The target is a DUF1737 domain-containing protein from an unclassified Microcoleus, and the sequence used here may be a single domain of it. The site spans helical segments, the loops beside them and a short stretch of strand.

The target sequence is: MNFDADRHIEGVPAGIEDVMSCVESILGDTWQKTGFGCLEIESERVKNGKIRVVVKGSTYYRYVITDAEVKKWLSGK

The binder, a 122-residue nanobody, starts as: QVQLQESGGGLVQAGGSLRLSCAASGTSGLIQVMGWYRQAPGKERELVAGIRLSGRTNYADSVKGRFTISRDNAKNTVYLQMNSLKPEDTAVYYCAVLLPSPENPNENEYYWGQGTQVTVSS

Backbone model:
């Protein structure tokens, strides 16, 4: 039996909340330890309705978010 | 080197409760997803529950309403509260975490615990 554990662990694809949690965690750690740091965030539309986001710290964290998520997130401001 | 330390397994009567814990150490990046899998004798390993850095969760249908996954990001520790246990829940439970690969930081890699036995007697 080939064990492929990662097919179901996420359940729901990563979204804007995961991007924001990543940013907050990196910044919070930087502030707590040194107060100095740099964080780059890049994004790019990759398909109709989908945007790839890369949070670049000491390592890269990748997410895909949707136009529907963005609209919902902005409307809740 | 990434190490996962599981605890909390054991023998319990049907209808009882157990709480599993798994502490991750030796990590160099944020743990994107933490979760639990289980494998009963003669069966395929199956997902039980997963929880993302954001706190979003997912559960196998067979455990929804009975199991609750949570994580403490400051301690890199994931918990599984198992209530209303059934004999069908008997399995070895494995902690799993998803981290950026140390050899290729642009890719994610899964790391596994050694497993902890949960036995539910009828």
């Amino acid at each position: 039996m080939n064990f492929d554990a990662d097919r179901h662990i996420e359940g729901v694809p990563a979204g804007i909340e995961d991007v924001m949690s990543c940013v907050e965690s990196i910044l919070g750690d930087t502030w707590q330890k040194t107060g100095f740091g740099c964080l780059e965030i890049e994004s790019e539309r990759v398909k109709n309705g989908k945007i790839r986001v890369v949070v670049k710290g000491s390592t890269y964290y990748r997410y895909v978010i949707t136009d529907a998520e963005v609209k919902k997130w902005l409307s809740g401001k | 080197q990434v190490q996962l330390q599981e605890s909390g397994g054991g023998l319990v009567q049907a209808g009882g409760s157990l709480r599993l814990s798994c502490a991750a150490s030796g990590t160099s990046g944020l743990i994107q997803v933490m979760g639990w899998y289980r494998q009963a004798p003669g069966k395929e390993r199956e997902l039980v529950a997963g929880i993302r850095l954001s706190g979003r969760t997912n559960y196998a249908d067979s455990v929804k309403g009975r199991f609750t996954i949570s994580r403490d990001n400051a301690k890199n520790t994931v918990y599984l509260q198992m209530n209303s246990l059934k004999p069908e829940d008997t399995a070895v439970y494995y902690c799993a975490v998803l981290l950026p690969s140390p050899e290729n930081p642009n890719e994610n890699e899964y790391y596994w615990g050694q497993g902890t036995q949960v036995t539910v007697s009828s």

Both chains are numbered sequentially, with no antibody scheme applied. All structures, and all verdicts on whether binding rises, falls or holds, come from computation rather than measurement. The starting nanobody, our first working design, cannot be placed on the target with confidence.

The first mutant combines G35V in CDR1 with S54E in CDR2, neither at a position with known contacts. This variant is predicted to bind less strongly. It has no dependable pose either, so there is no structural explanation to offer.

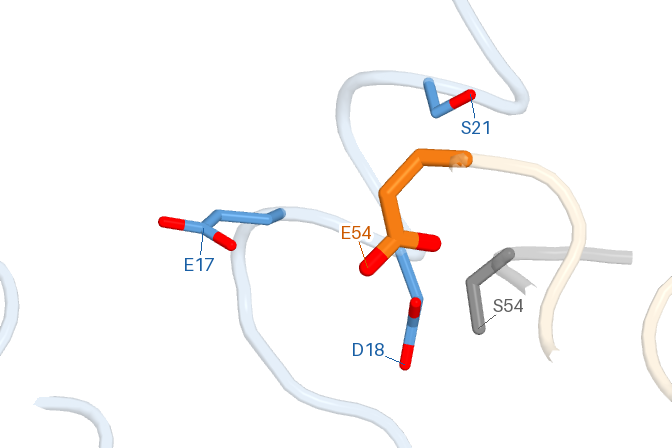
S54E near the target's Glu17, Asp18 and Ser21, with the old side chain gray, the new one orange and target residues blue. Each close-up shows one of several predicted models, with close polar atoms joined by dashes; some don't hold up in repeat predictions, and the text doesn't count them.

Next, S54T adds a methyl group in CDR2 and Y110F removes a hydroxyl in CDR3. Introducing the pair lowers the predicted affinity. The placement stays uncertain, and these conservative replacements are dropped.

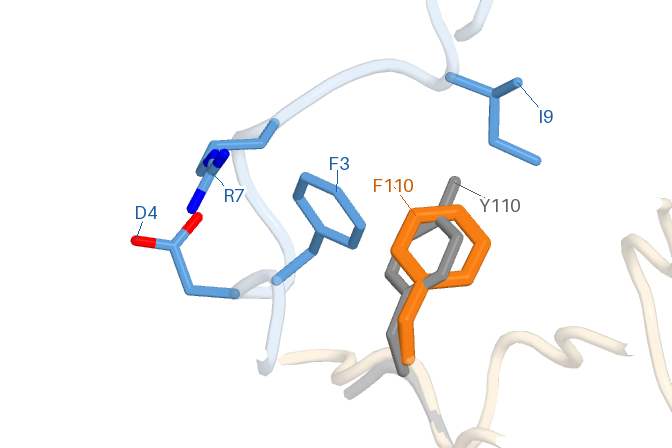
Y110F near the target's Phe3, Asp4, Arg7 and Ile9, with the old binder laid onto the new pose.

S54Y, L98Y and N106E put aromatic rings in CDR2 and CDR3 and an acid in CDR3. The modelled grip on the target loosens. Without a reliable complex, we cannot say which replacement is responsible.

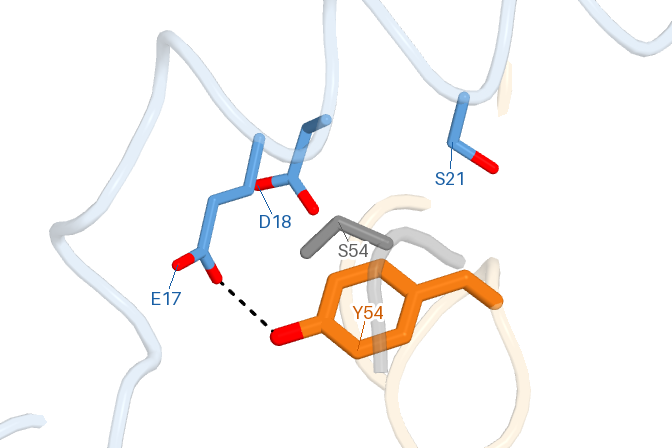
S54Y beside the target's Glu17, Asp18 and Ser21.

R52N removes a positive charge from CDR2, while P105I frees the CDR3 backbone from a proline ring. This form is expected to grip less tightly. It too lacks a credible pose, and we keep the starting sequence.

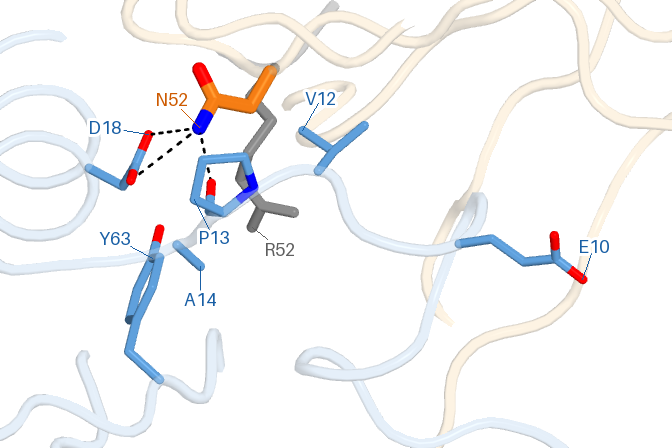
R52N among the target's Glu10, Val12, Pro13, Ala14, Asp18 and Tyr63.

L30I moves a side-chain branch in CDR1, and Y110R trades a ring for a positive charge in CDR3. The variant is predicted to bind more strongly and becomes the working design. Now there is a pose to read: the binder's Ile30 nestles against the target's Ile26 and Tyr61 and makes a backbone hydrogen bond to Tyr61, while Arg110 only grazes the target's Ile9. A hydrophobic anchor at position 30 is the tempting explanation, though the replacements are not tested apart.

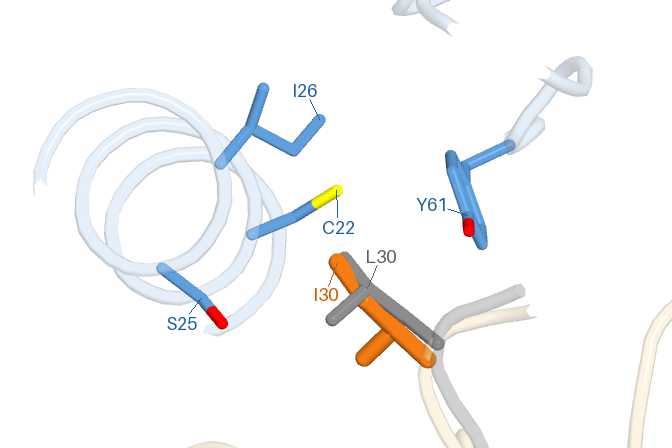
L30I with the target's Cys22, Ser25, Ile26 and Tyr61.

L98M and N106Y both lie in CDR3, where Leu98 rests on the target's Ile9 and Asn106 lies against its Arg62 and hydrogen-bonds to it. Introducing them raises the computed affinity, and both are carried forward. Met98 touches the target's Glu10 as well as Ile9. Tyr106 lies on Tyr60 and Arg62, with a backbone hydrogen bond to the latter, and the binder's Arg52 now reaches Ile9. The larger surface that a ring can cover on the target's strand plausibly contributes.

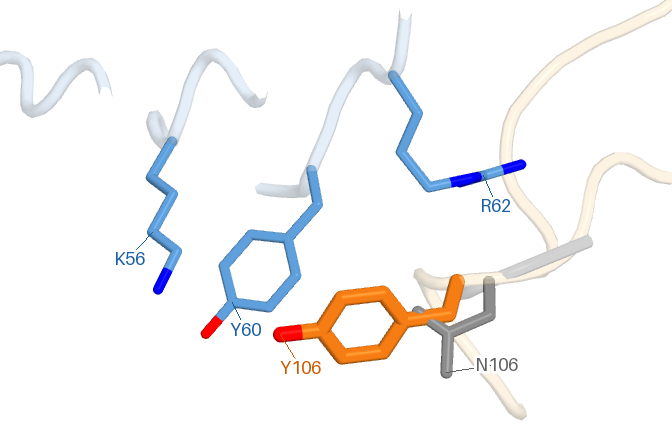
N106Y with the target's Lys56, Tyr60 and Arg62.

V33I enlarges a CDR1 residue that sits on the target's Ile9 and Glu10, and G50F puts a ring where a CDR2 glycine brushes its Val12. The predicted grip loosens sharply. The pose is no longer trustworthy, perhaps because there is no room for the added bulk.

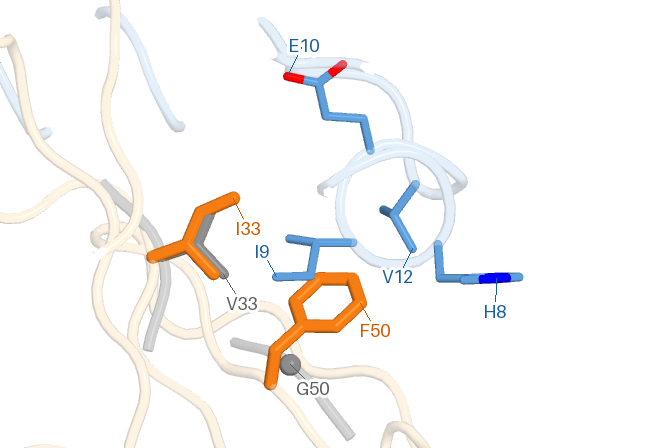
V33I and G50F with the target's His8, Ile9, Glu10 and Val12.

R56Y and M98R effectively move an arginine from CDR2 to CDR3. Arg56 forms salt bridges with the target's Glu17 and Asp18, lies along Val12 and Pro13, and hydrogen-bonds to the Pro13 backbone; Met98 covers Ile9 and Glu10. This form is predicted to grip far less tightly, and it has no reliable placement. Losing the salt bridges and pressing a charge against Ile9 could each be costly.

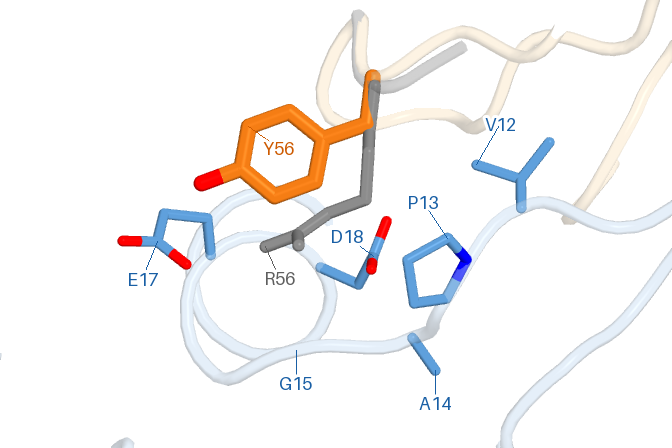
R56Y with the target's Val12 through Gly15, Glu17 and Asp18.

N58D alters a CDR2 asparagine that contacts the target's Gly11 and Val12 and hydrogen-bonds to the Gly11 backbone. The variant is expected to bind less strongly, and its pose becomes uncertain. Aspartate cannot donate a side-chain hydrogen bond, which may matter while the binder leans on Gly11.

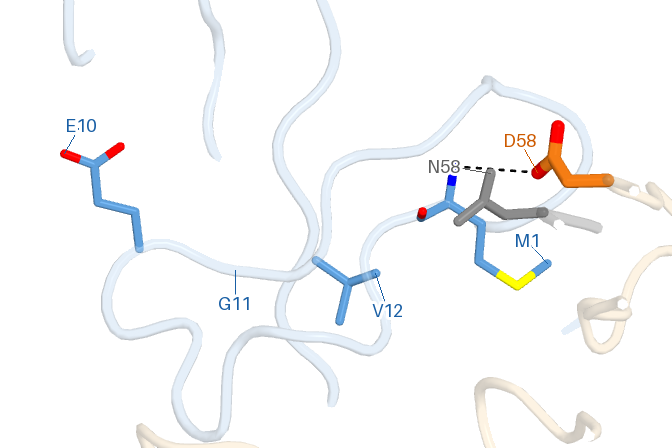
N58D with the target's Met1, Glu10, Gly11 and Val12.

M98L restores the leucine where methionine touches the target's Ile9 and Glu10, and R110E reverses a charge that by now forms a salt bridge with Glu10. Together they raise the predicted affinity, giving a new working design. Leu98 keeps the same partners, and Glu110 settles against Ile9. The binder's Val33 and framework Tyr37 both let go of Glu10: Val33 gains the target's Val12, while Tyr37 meets His8 and hydrogen-bonds to the Ile9 backbone. The salt bridge appears dispensable, and a better seating on this segment may outweigh it.

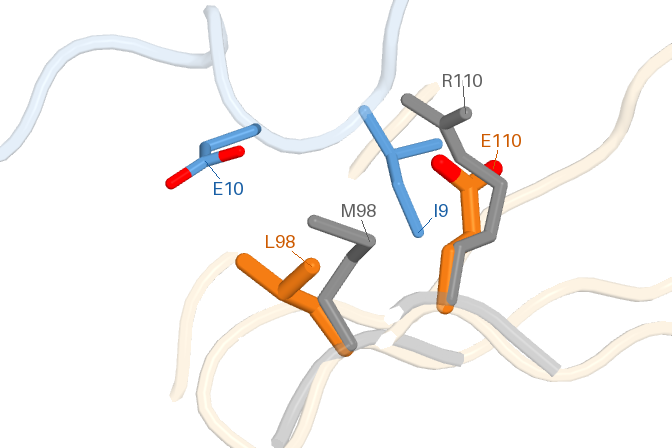
M98L and R110E with the target's Ile9 and Glu10.

V33P, G35E and E107Y come together. In CDR1, Val33 sits on the target's Ile9 and Val12 and Gly35 just reaches Ile9; in CDR3, Glu107 skims Arg62. The modelled grip loosens greatly. Glu35 finds a salt bridge with the target's Arg7, and Tyr107 contacts Ile9 and hydrogen-bonds to His8, but the pose shifts. Pro33 keeps only Val12, and the binder's Ile30 loses Ile26 and Tyr61, with its neighbor Ile31 taking over the packing but not the backbone bond. The new contacts seem a poor trade for the old register.

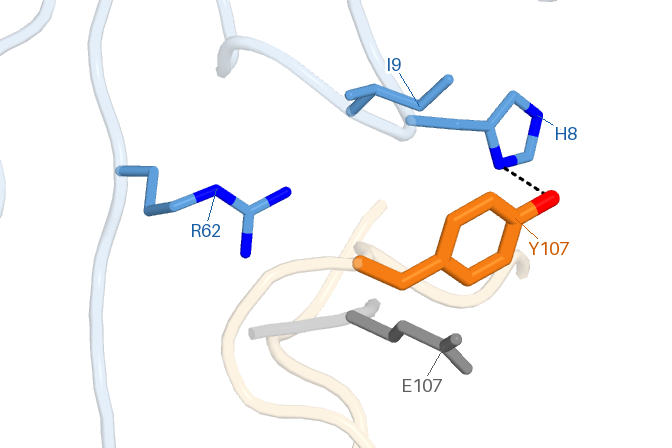
E107Y with the target's His8, Ile9 and Arg62.

G35Y alone puts a large ring on that glycine at the edge of the target's Ile9. This form is computed to grip much less tightly. Tyr35 makes only glancing contact with Ile9, Glu10 and Gly11, while the binder's Val33 and Tyr37 both lose Ile9. Added polar contacts from CDR2 do not compensate. The ring probably acts as a wedge, consistent with the poor showing of the other mutants with side chains here.

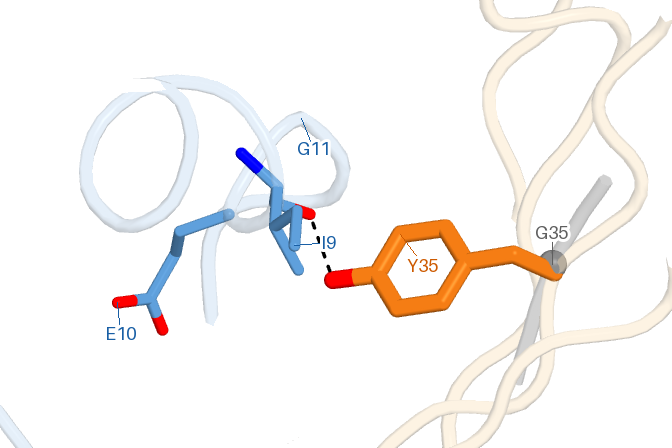
G35Y with the target's Ile9, Glu10 and Gly11.

Q32I replaces a CDR1 glutamine that lies against the target's Tyr61 and hydrogen-bonds to its Tyr63. The variant is predicted to bind more strongly, and we carry it forward. Ile32 keeps Tyr61 and gives up the hydrogen bond. In CDR2, Arg56 gains a salt bridge with the target's Asp18, while Leu53 loses Cys22 and Ser54 loses its backbone bond to Asp18. As this replacement stands alone, the gain is its own, probably because a nonpolar side chain suits the Tyr61 ring better than an amide does.

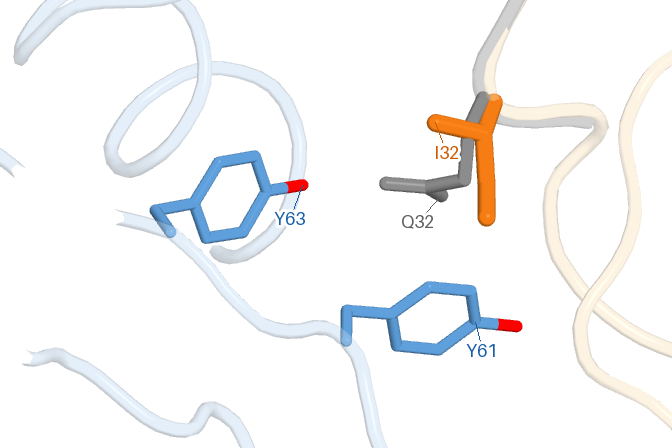
Q32I with the target's Tyr61 and Tyr63.

G50R, L98W and Y106L change a glycine close to the target's Val12, the leucine on its Ile9 and Glu10, and the tyrosine that covers Tyr60 and bonds through its backbone to Arg62. Introducing all three lowers the predicted affinity steeply. No dependable pose survives. Crowding at positions 50 and 98 is plausible, as is the loss of the ring at 106.

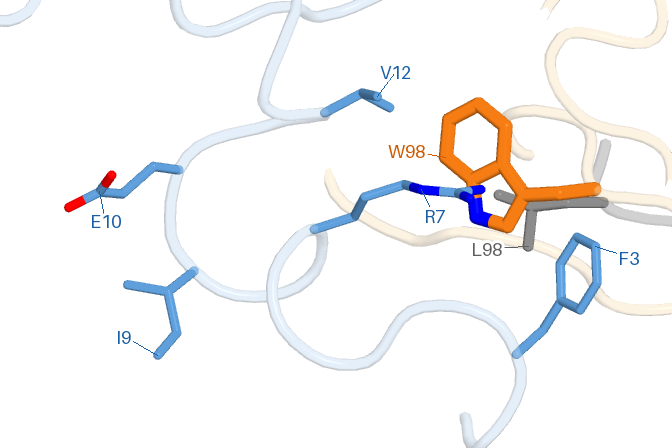
L98W with the target's Phe3, Arg7, Ile9, Glu10 and Val12.

T57I changes a CDR2 threonine that only brushes the target's Val12. The predicted grip neither tightens nor loosens appreciably. Ile57 makes the same faint contact, suggesting a peripheral position, and the threonine stays.

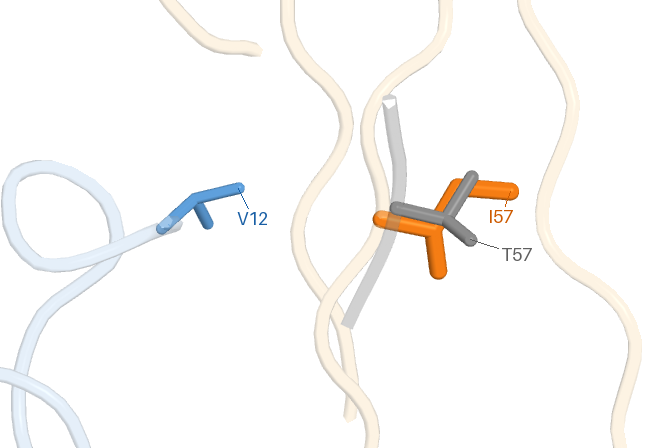
T57I with the target's Val12.

L53K and S54H alter the part of CDR2 facing a target helix, where Leu53 rests on Ser21 and Ser54 lies against Glu17 and Asp18, hydrogen-bonding to Asp18. This form is expected to grip less tightly. Lys53 makes only light contacts, and His54 hydrogen-bonds to Ser21 instead. The binder's Arg56 loses its Asp18 salt bridge and its bond to the Ala14 backbone, and Ile30 loses Ile26. Despite some new packing elsewhere, the longer side chains may keep the loop from seating on the helix.

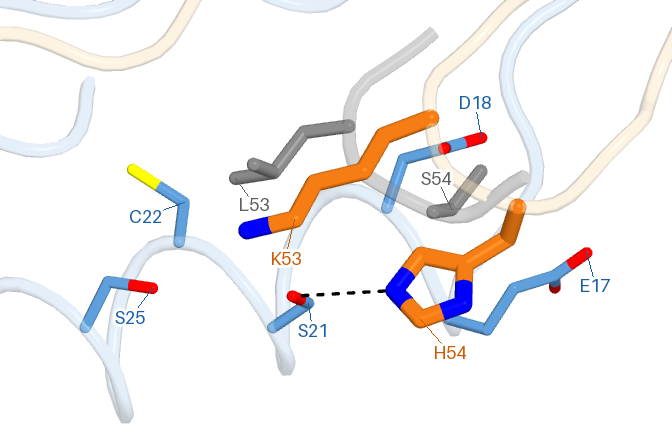
S54H and L53K with the target's Glu17, Asp18, Ser21, Cys22 and Ser25.

G29F in CDR1 is joined by R52T and N58D in CDR2. Gly29 grazes the target's Tyr61; Arg52 contacts Val12, Ala14 and Asp18 and hydrogen-bonds to the Glu10 and Val12 backbones; Asn58 now lies on Val12 and Pro13. The variant is predicted to bind more strongly and becomes the working design. Phe29 rests on the target's Thr59, Thr52 retains the arginine's packing and hydrogen-bonds to Asp18, and Asp58 forms a salt bridge with Arg7. The binder's Leu53 and Ser54 gain backbone bonds to Asp18, though Arg56 loses its salt bridge there. A smaller residue at 52 may let the loop sit closer, but credit cannot be divided. N58D was unfavorable alone in an earlier background, so its effect may depend on context, or its companions may simply outweigh it.

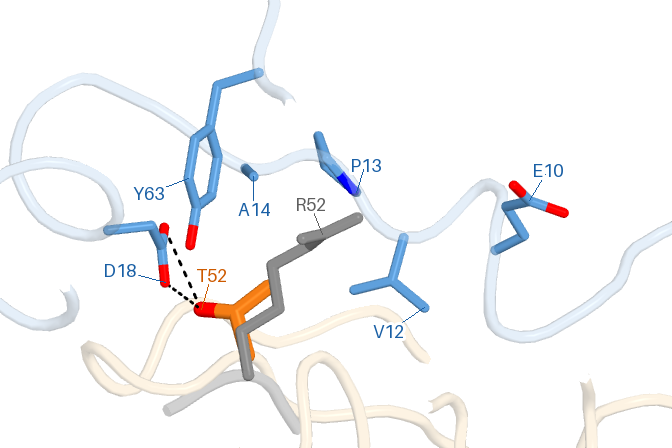
R52T among the target's Glu10, Val12, Pro13, Ala14, Asp18 and Tyr63.

S54Y and L98E replace the serine that holds the target's Asp18 through side chain and backbone, and the leucine on its Ile9 and Glu10. Introducing them lowers the computed affinity drastically, and the pose becomes unreliable. A ring may crowd the helix, and an acid beside Ile9 and Glu10 would be both poorly solvated and repelled.

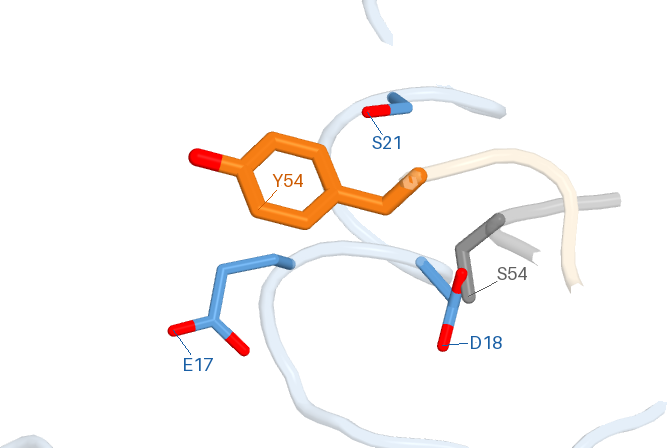
S54Y beside the target's Glu17, Asp18 and Ser21.

The best design overall carries G29F, L30I, Q32I, R52T, N58D, N106Y and Y110E. It is predicted to bind far more strongly than the start, with a confidently modelled interface.

Its sequence is: QVQLQESGGGLVQAGGSLRLSCAASGTSFIIIVMGWYRQAPGKERELVAGITLSGRTDYADSVKGRFTISRDNAKNTVYLQMNSLKPEDTAVYYCAVLLPSPENPYENEEYWGQGTQVTVSS

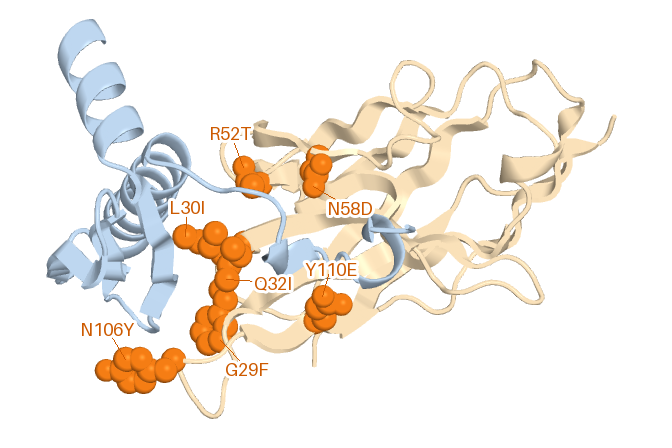
The whole final complex, with the target pale blue, the binder pale orange and side chains that differ from the start as orange spheres.

The predictions favor a binder that meets the target's strand and neighboring helix with nonpolar side chains: Ile30 on Cys22, Ser25, Ile26 and Tyr61, Ile32 on Tyr61, Phe29 on Thr59, and Tyr106 on Tyr60. Backbone hydrogen bonds from binder positions 30, 105 and 106 fasten it to the target's Tyr61 and Arg62. The target's Ile9 is best enclosed by the binder's Val33, Tyr37, Leu47 and a medium-sized hydrophobic residue at 98, with glycine left at 35 and 50. Around the target's Asp18, the models prefer small hydroxyl residues at binder positions 52 and 54, flanked by Arg56 pairing with the target's Glu17 and Glu69 and by Asp58 pairing with its Arg7.

They disfavor bulk at binder position 35 most clearly. On the evidence of combined replacements, they also disfavor large residues at 50 and 54, charges or rings at 98, and loss of Arg56. A new salt bridge or hydrogen bond seems of little value if it disturbs the fit around the target's Ile9, Asp18 or Tyr61.